Biochemist: The target is ribonuclease Z from Cytophagales, with this sequence: MEFQVTVLGANSAIPAHGRNQTSQLVNIGNNYLLIDCGEASQIQLRKFKLKFSKIDFIFISHLHGDHYFGLMGLISSFHLHKRSRLLTIFGPNGLDEIITVQLKHSNTRLNFPLRFVPTQSDGIQLILEEKNFRVFSFPLKHRLPCTGFLIKEKPGLLNLIKEKLQETHVPIDAINKLRQGRDVLDEAGNIRFAVEEFAHPPKTPRSYAFCSDTVFDPEIVPYLEGVNLLYHEATFGQDEEKRAADTLHSTAAQAGKIASMANVGKLLLGHYSTRYQDLSPLLQEAKAEFPESYLSEEGITYEVE

The starting design is a 74-residue minibinder: RPLTNEEAEALAAQAEEIFDRMERGEEVELPEGVEIDPDLNALAFRIERDGREVAILVIYNRLSREEWEALRRR

In silico complex, binder last:
Amino acid sequence: MEFQVTVLGANSAIPAHGRNQTSQLVNIGNNYLLIDCGEASQIQLRKFKLKFSKIDFIFISHLHGDHYFGLMGLISSFHLHKRSRLLTIFGPNGLDEIITVQLKHSNTRLNFPLRFVPTQSDGIQLILEEKNFRVFSFPLKHRLPCTGFLIKEKPGLLNLIKEKLQETHVPIDAINKLRQGRDVLDEAGNIRFAVEEFAHPPKTPRSYAFCSDTVFDPEIVPYLEGVNLLYHEATFGQDEEKRAADTLHSTAAQAGKIASMANVGKLLLGHYSTRYQDLSPLLQEAKAEFPESYLSEEGITYEVE
Amino acid sequence: RPLTNEEAEALAAQAEEIFDRMERGEEVELPEGVEIDPDLNALAFRIERDGREVAILVIYNRLSREEWEALRRR
């Protein structure tokens, strides 16, 4: 199953230095999740030849404009392209009013149903459950109600050892139980076929966490424990730590500290302030705290490993 | 627990049936928690679980507001 993140926009409040406002496309098992929808999101989807028509889930971290102002244009494009499938939008209370008031005044009757799922800032919350993955929201500390998103694979079916199945003449109904990770019992309740004898070790489920705008907040670390890929805002360098705190943002070094404390696989930085044309100082200070730190770059696809 | 895609699609199908019955001139009672938005000609389903609103589902009528009003006046 694919689990990939493509960065559409890596900048903060305004476009600058050839970078656009925050937006990401996640592909998990051919399910397409858009996380934040800055002004240029649709343009970037087209530029990078990504099929926006497959997006069924849109996640908005908070209602600062640089995170959602592209949303109405994208919805309008779905309508003009004759979308009929359900579109689900996750975000703070009020996002439903923002969208529907615009549809009202444009006299637009969408050809597809809209579902709005309000996110809450009071704790981690399961907001989407699909066949092969779940999505949770978790609170962040910013000027508006703000959440991050945690995408976790579900355990898959086990890969069975064909040679052992053939040697033992395992019945088809028992094969199905073994694939699900269940020991097969005899009539007396004893193990007839043990999973560890007939199956390869299970693959560990992968996870991706998106930490949007937040002040440095170690309270989020339990939500991030052991995630394979972490995206964290890094709006400022460490030399601007007071500005980061005063504006409820993080430095790149602070993003690195969060990644280290949560023992993540890799850290992806983004949401860069317009003051930075050269991002290498941000990367270097993050690497000093967490060596597996990387800059997000627009159009690059990152694997969740 | 969140509203599943299957549950949402079932509600969308229910909304389409409500619109089809109204188009045929049948009287339809709206389910509890369902509202008509006359300006958008849409049904809004507000779904609560354990005292929390877990979804707001909006389904639009394929007829224009003017077409719908013309049918209702006959």

How does it sit on the target?

Structural biologist: None of these binders has been made or assayed, so structures and outcomes alike are predictions. The binder's third strand pairs with a target strand, with backbone hydrogen bonds from binder I56 and V58 to target F116 and L114. Binder A8, A55 and L57 pack against target R115, which also hydrogen-bonds to the binder's opening loop. Binder D39 and R52 form salt bridges with target K104 and D122, respectively.

Biochemist: What does A to Y at position 55, in the binder's third strand, do?

Structural biologist: It is predicted to be deleterious relative to the starting design. The alanine rests against target R115, whereas the tyrosine mutant cannot be placed reliably on the target. Perhaps a spot that suits a methyl group has no room for an aromatic ring.

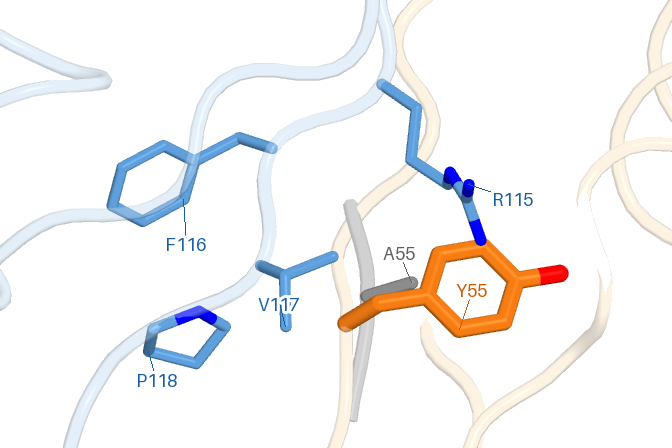
A to Y at binder position 55, with the old side chain gray, the new one orange, and target R115, F116, V117 and P118 blue. Throughout, dashed lines are the polar contacts of just the one model drawn; the description keeps to bonds found in a majority of the models.

Biochemist: What about N to A at position 5, in the first helix, with N to D at loop position 61?

Structural biologist: Predicted affinity decreases, so the starting design stays. Binder N5 packs against target F57 and hydrogen-bonds to target R115 and E130, while binder N61 just grazes target R109. The swaps remove an amide at one site and add negative charge at the other, but no dependable arrangement emerges, and I cannot separate their effects.

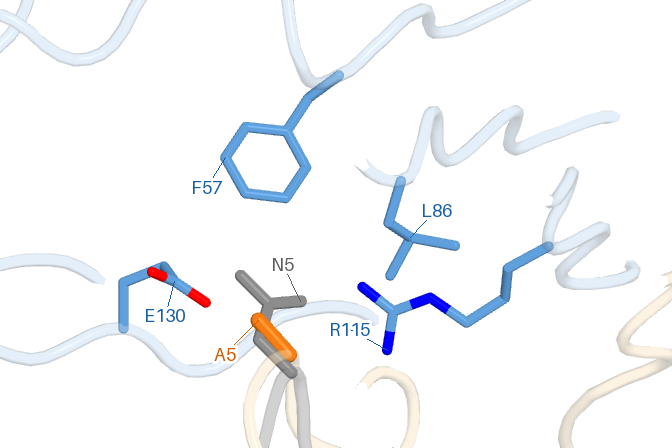
N to A at binder position 5, with target F57, L86, R115 and E130.

Biochemist: And N to Q at position 5, with D to N at loop position 39?

Structural biologist: By the model, this mutant is less likely to bind than the starting design. Its position on the target is uncertain. Glutamine holds the amide farther out, which might disturb the hydrogen bonds to target R115 and E130. Asparagine lacks the charge behind binder D39's salt bridge with target K104. Either swap could be responsible, and neither is kept.

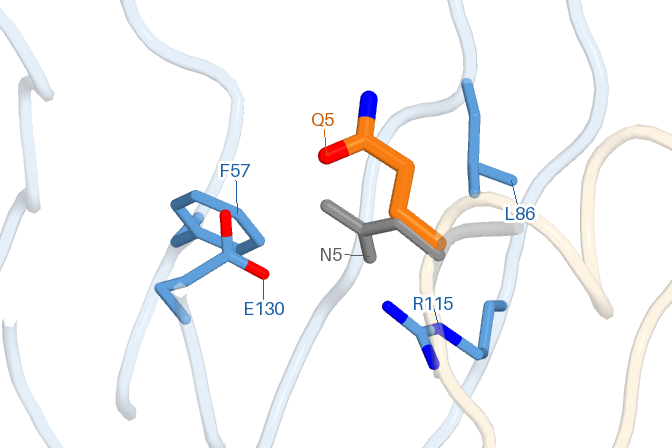
N to Q at binder position 5, beside target F57, L86, R115 and E130.

Biochemist: How do V to I at position 54 and Y to F at position 60, both in the third strand, fare?

Structural biologist: They give a predicted gain, making this the best design so far. Binder residue 54 only brushes target F116, V117 and P118 before and after. Binder Y60 lies against target R109 and L110, and phenylalanine extends that packing to target L103 and L114. Binder N61 also gains a backbone hydrogen bond with target R109. Losing the hydroxyl plausibly lets the ring settle among the leucines, though the gain belongs to the pair of swaps.

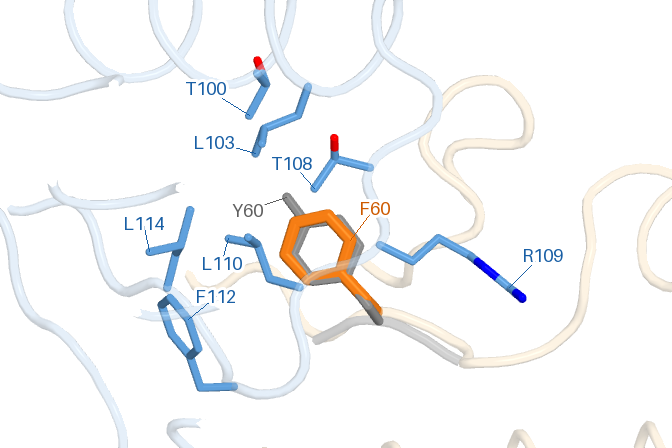
Y to F at binder position 60, with target residues including L103, R109, L110 and L114.

Biochemist: What happens with L to W at position 57, in the same strand?

Structural biologist: Predicted affinity is far lower than for the best design so far. The leucine lies against target R115, and with tryptophan there is no trustworthy placement of the binder. I suspect the bulky indole cannot fit beside the arginine without disturbing the paired strands. Leucine stays.

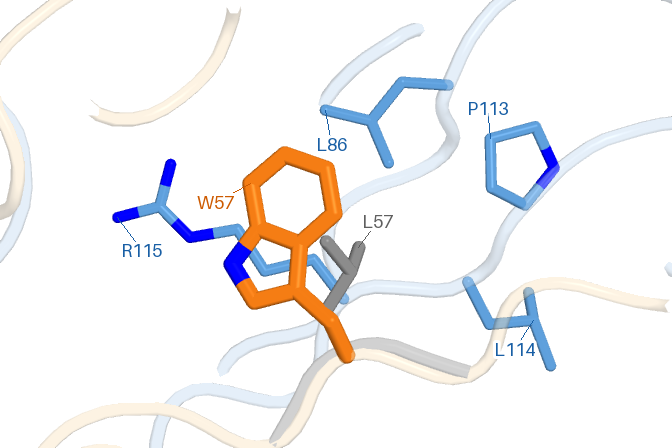
L to W at binder position 57, near target L86, P113, L114 and R115.

Biochemist: And N to M at position 5?

Structural biologist: That swap is predicted to be neutral and is not carried forward. The asparagine's hydrogen bonds to target R115 and E130 give way to methionine packing against target F57 and L86. Nonpolar contact seems to roughly make up for the polar contact lost.

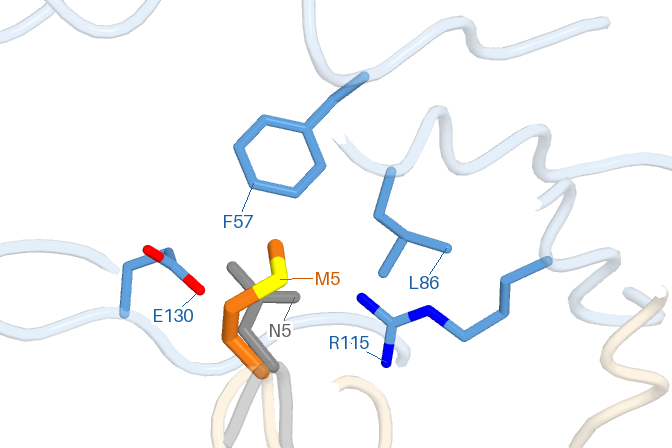
N to M at binder position 5, with target F57, L86, R115 and E130.

Biochemist: What about L to A at position 3, in the opening loop, with F to L at position 60?

Structural biologist: The result is a large predicted loss, and both are dropped. Binder L3 has a backbone hydrogen bond with target R115, and binder F60 sits among target L103, R109, L110 and L114. The mutant has no convincing bound arrangement. Alanine can still make a backbone bond, so the cost may lie in a less supported loop, the missing ring, or both.

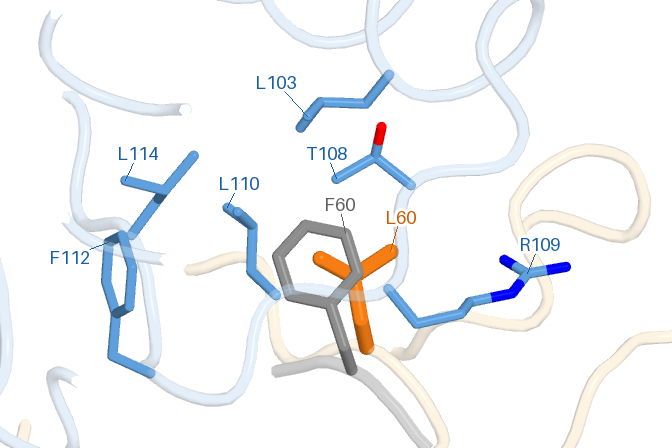
F to L at binder position 60, with target residues including L103, R109, L110 and L114.

Biochemist: What does A to V at position 12, in the first helix, do?

Structural biologist: Predicted affinity increases, and this mutant becomes the best design so far. In the preceding best design, the alanine makes only glancing contact with target P113, whereas valine packs against it. The extra methyl groups probably close a small gap over the nonpolar proline ring.

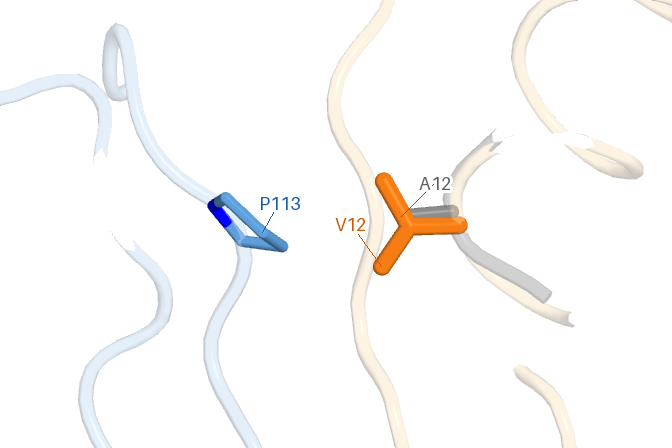
A to V at binder position 12, beside target P113.

Biochemist: And N to G at position 61?

Structural biologist: Predicted affinity is about the same, so asparagine stays. Its backbone hydrogen bond with target R109 is reduced to a light touch with glycine. That suggests neither this bond nor the side chain contributes much on its own.

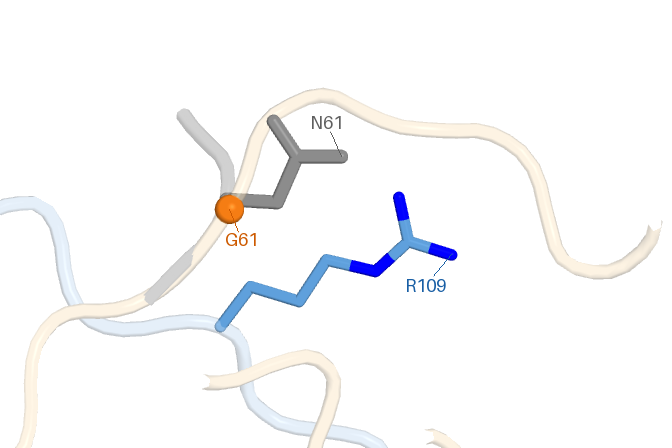
N to G at binder position 61, beside target R109.

Biochemist: How about E to L at position 53 with L to K at position 57, both in the third strand?

Structural biologist: The pair is predicted to be strongly deleterious and is not kept. Binder E53 hardly reaches target P118, while binder L57 packs against target R115. The mutant cannot be positioned with confidence. Lysine would put a positive charge beside that arginine, so repulsion is a reasonable guess, but the swap at 53 may contribute too.

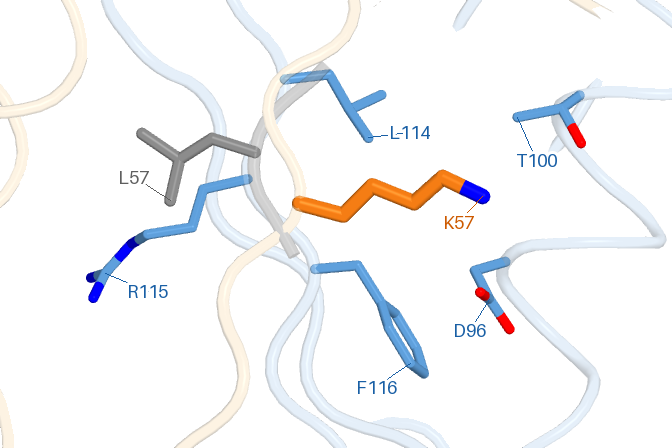
L to K at binder position 57, with target residues including L114, R115 and F116.

Biochemist: What comes of A to V at position 8, in the first helix, with I to T at strand position 56?

Structural biologist: Predicted affinity is lower, leaving the best design so far unchanged. Valine packs against target R115 as alanine does. Threonine keeps the backbone pairing with target F116 but loses isoleucine's packing against target D96. Binder L3 also loses its hydrogen bond to target R115, and binder N5 loses those to target R115 and E130. The larger valine may nudge that region apart, or threonine may pack too little, and this mutant cannot distinguish the two.

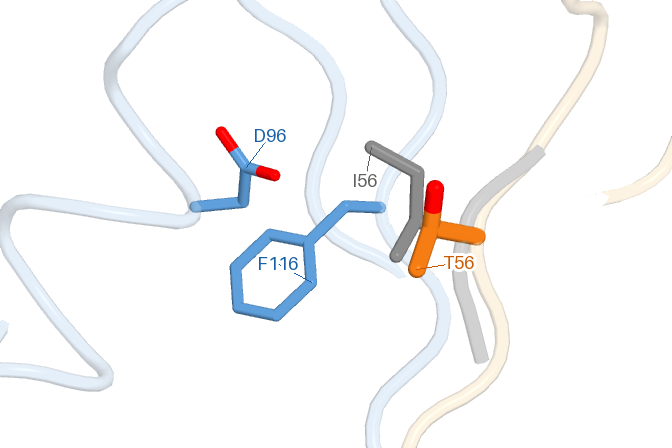
I to T at binder position 56, with target D96 and F116.

Biochemist: And L to F at loop position 40?

Structural biologist: That is a predicted loss, so leucine stays. It touches target T100, L103 and K104, on a helix, and phenylalanine gives up T100. Binder I56 gains packing against target F116, but binder N41 loses its packing and binder N61 its backbone hydrogen bond, both with target R109. The flat ring may fit this helix less well than a branched side chain.

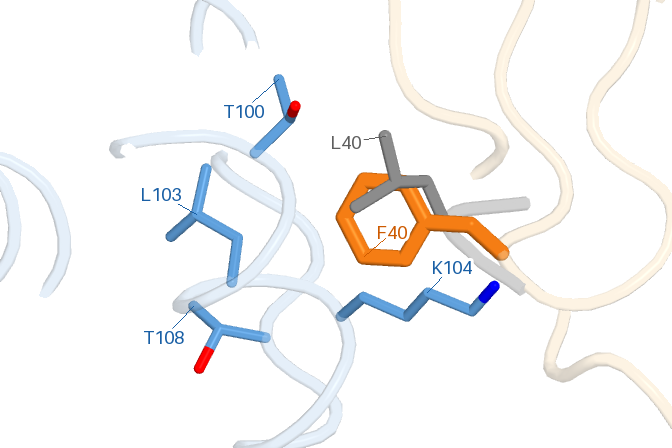
L to F at binder position 40, near target T100, L103, K104 and T108.

Biochemist: What does F to I at position 60 do?

Structural biologist: The mutant is less likely to bind, by the model, and phenylalanine is retained. Isoleucine still meets target R109 and L110 but no longer packs against target L103 and L114. Packing also disappears between binder A8 and target R115, and between binder N41 and target R109. Being hydrophobic is apparently not enough here without the ring's reach.

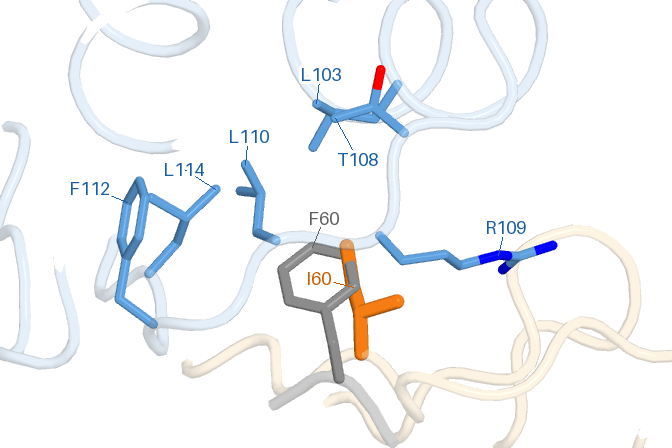
F to I at binder position 60, with target residues including L103, R109, L110 and L114.

Biochemist: And N to T at position 5?

Structural biologist: It is predicted to be beneficial and gives the best design so far. Threonine keeps the hydrogen bond to target E130 but loses asparagine's bond to target R115, and binder N41 stops packing against target R109. These contacts do not explain the gain.

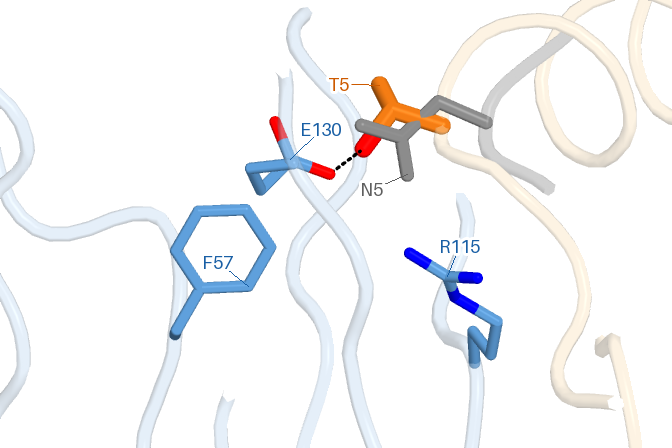
N to T at binder position 5, with target F57, R115 and E130.

Biochemist: Which design is best overall?

Structural biologist: The one combining N to T at position 5, A to V at 12, V to I at 54 and Y to F at 60. Its predicted affinity is far higher than the starting design's, and its interface is modelled with confidence. Its sequence is: RPLTTEEAEALVAQAEEIFDRMERGEEVELPEGVEIDPDLNALAFRIERDGREIAILVIFNRLSREEWEALRRR

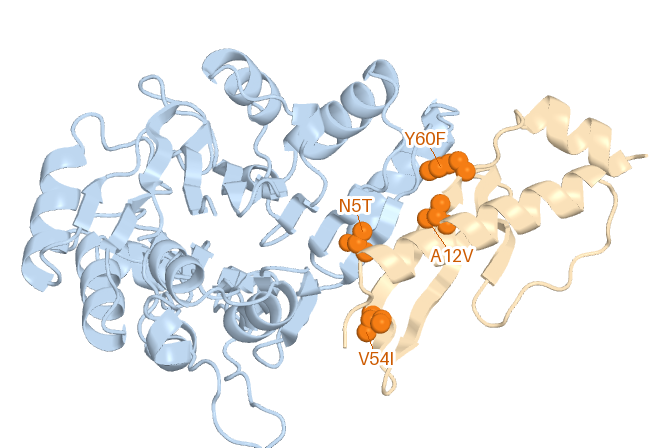
The whole final complex, with the target pale blue, the binder pale orange, and side chains that differ from the start as orange spheres.

Biochemist: So what does this target want from a binder?

Structural biologist: The predictions favor a strand that pairs with target L114 and F116 through binder V58 and I56, flanked by well-fitted nonpolar side chains. That means phenylalanine at binder position 60 for the target's leucine patch, leucine at 40 against the target helix, and valine at 12 over target P113. The best design also keeps the salt bridges to target K104 and D122, and shows another from binder R1 to target E129. At binder position 5, threonine facing target E130 is preferred, though methionine is tolerated, as is glycine at 61.

Around target R115, the predictions favor keeping the binder's alanines at 8 and 55 and leucine at 57. They disfavor large aromatics at binder positions 40, 55 and 57, and a shorter side chain at 60. Positive charge beside target R115 and a small polar residue at binder position 56 also look risky, although that evidence comes only from paired swaps.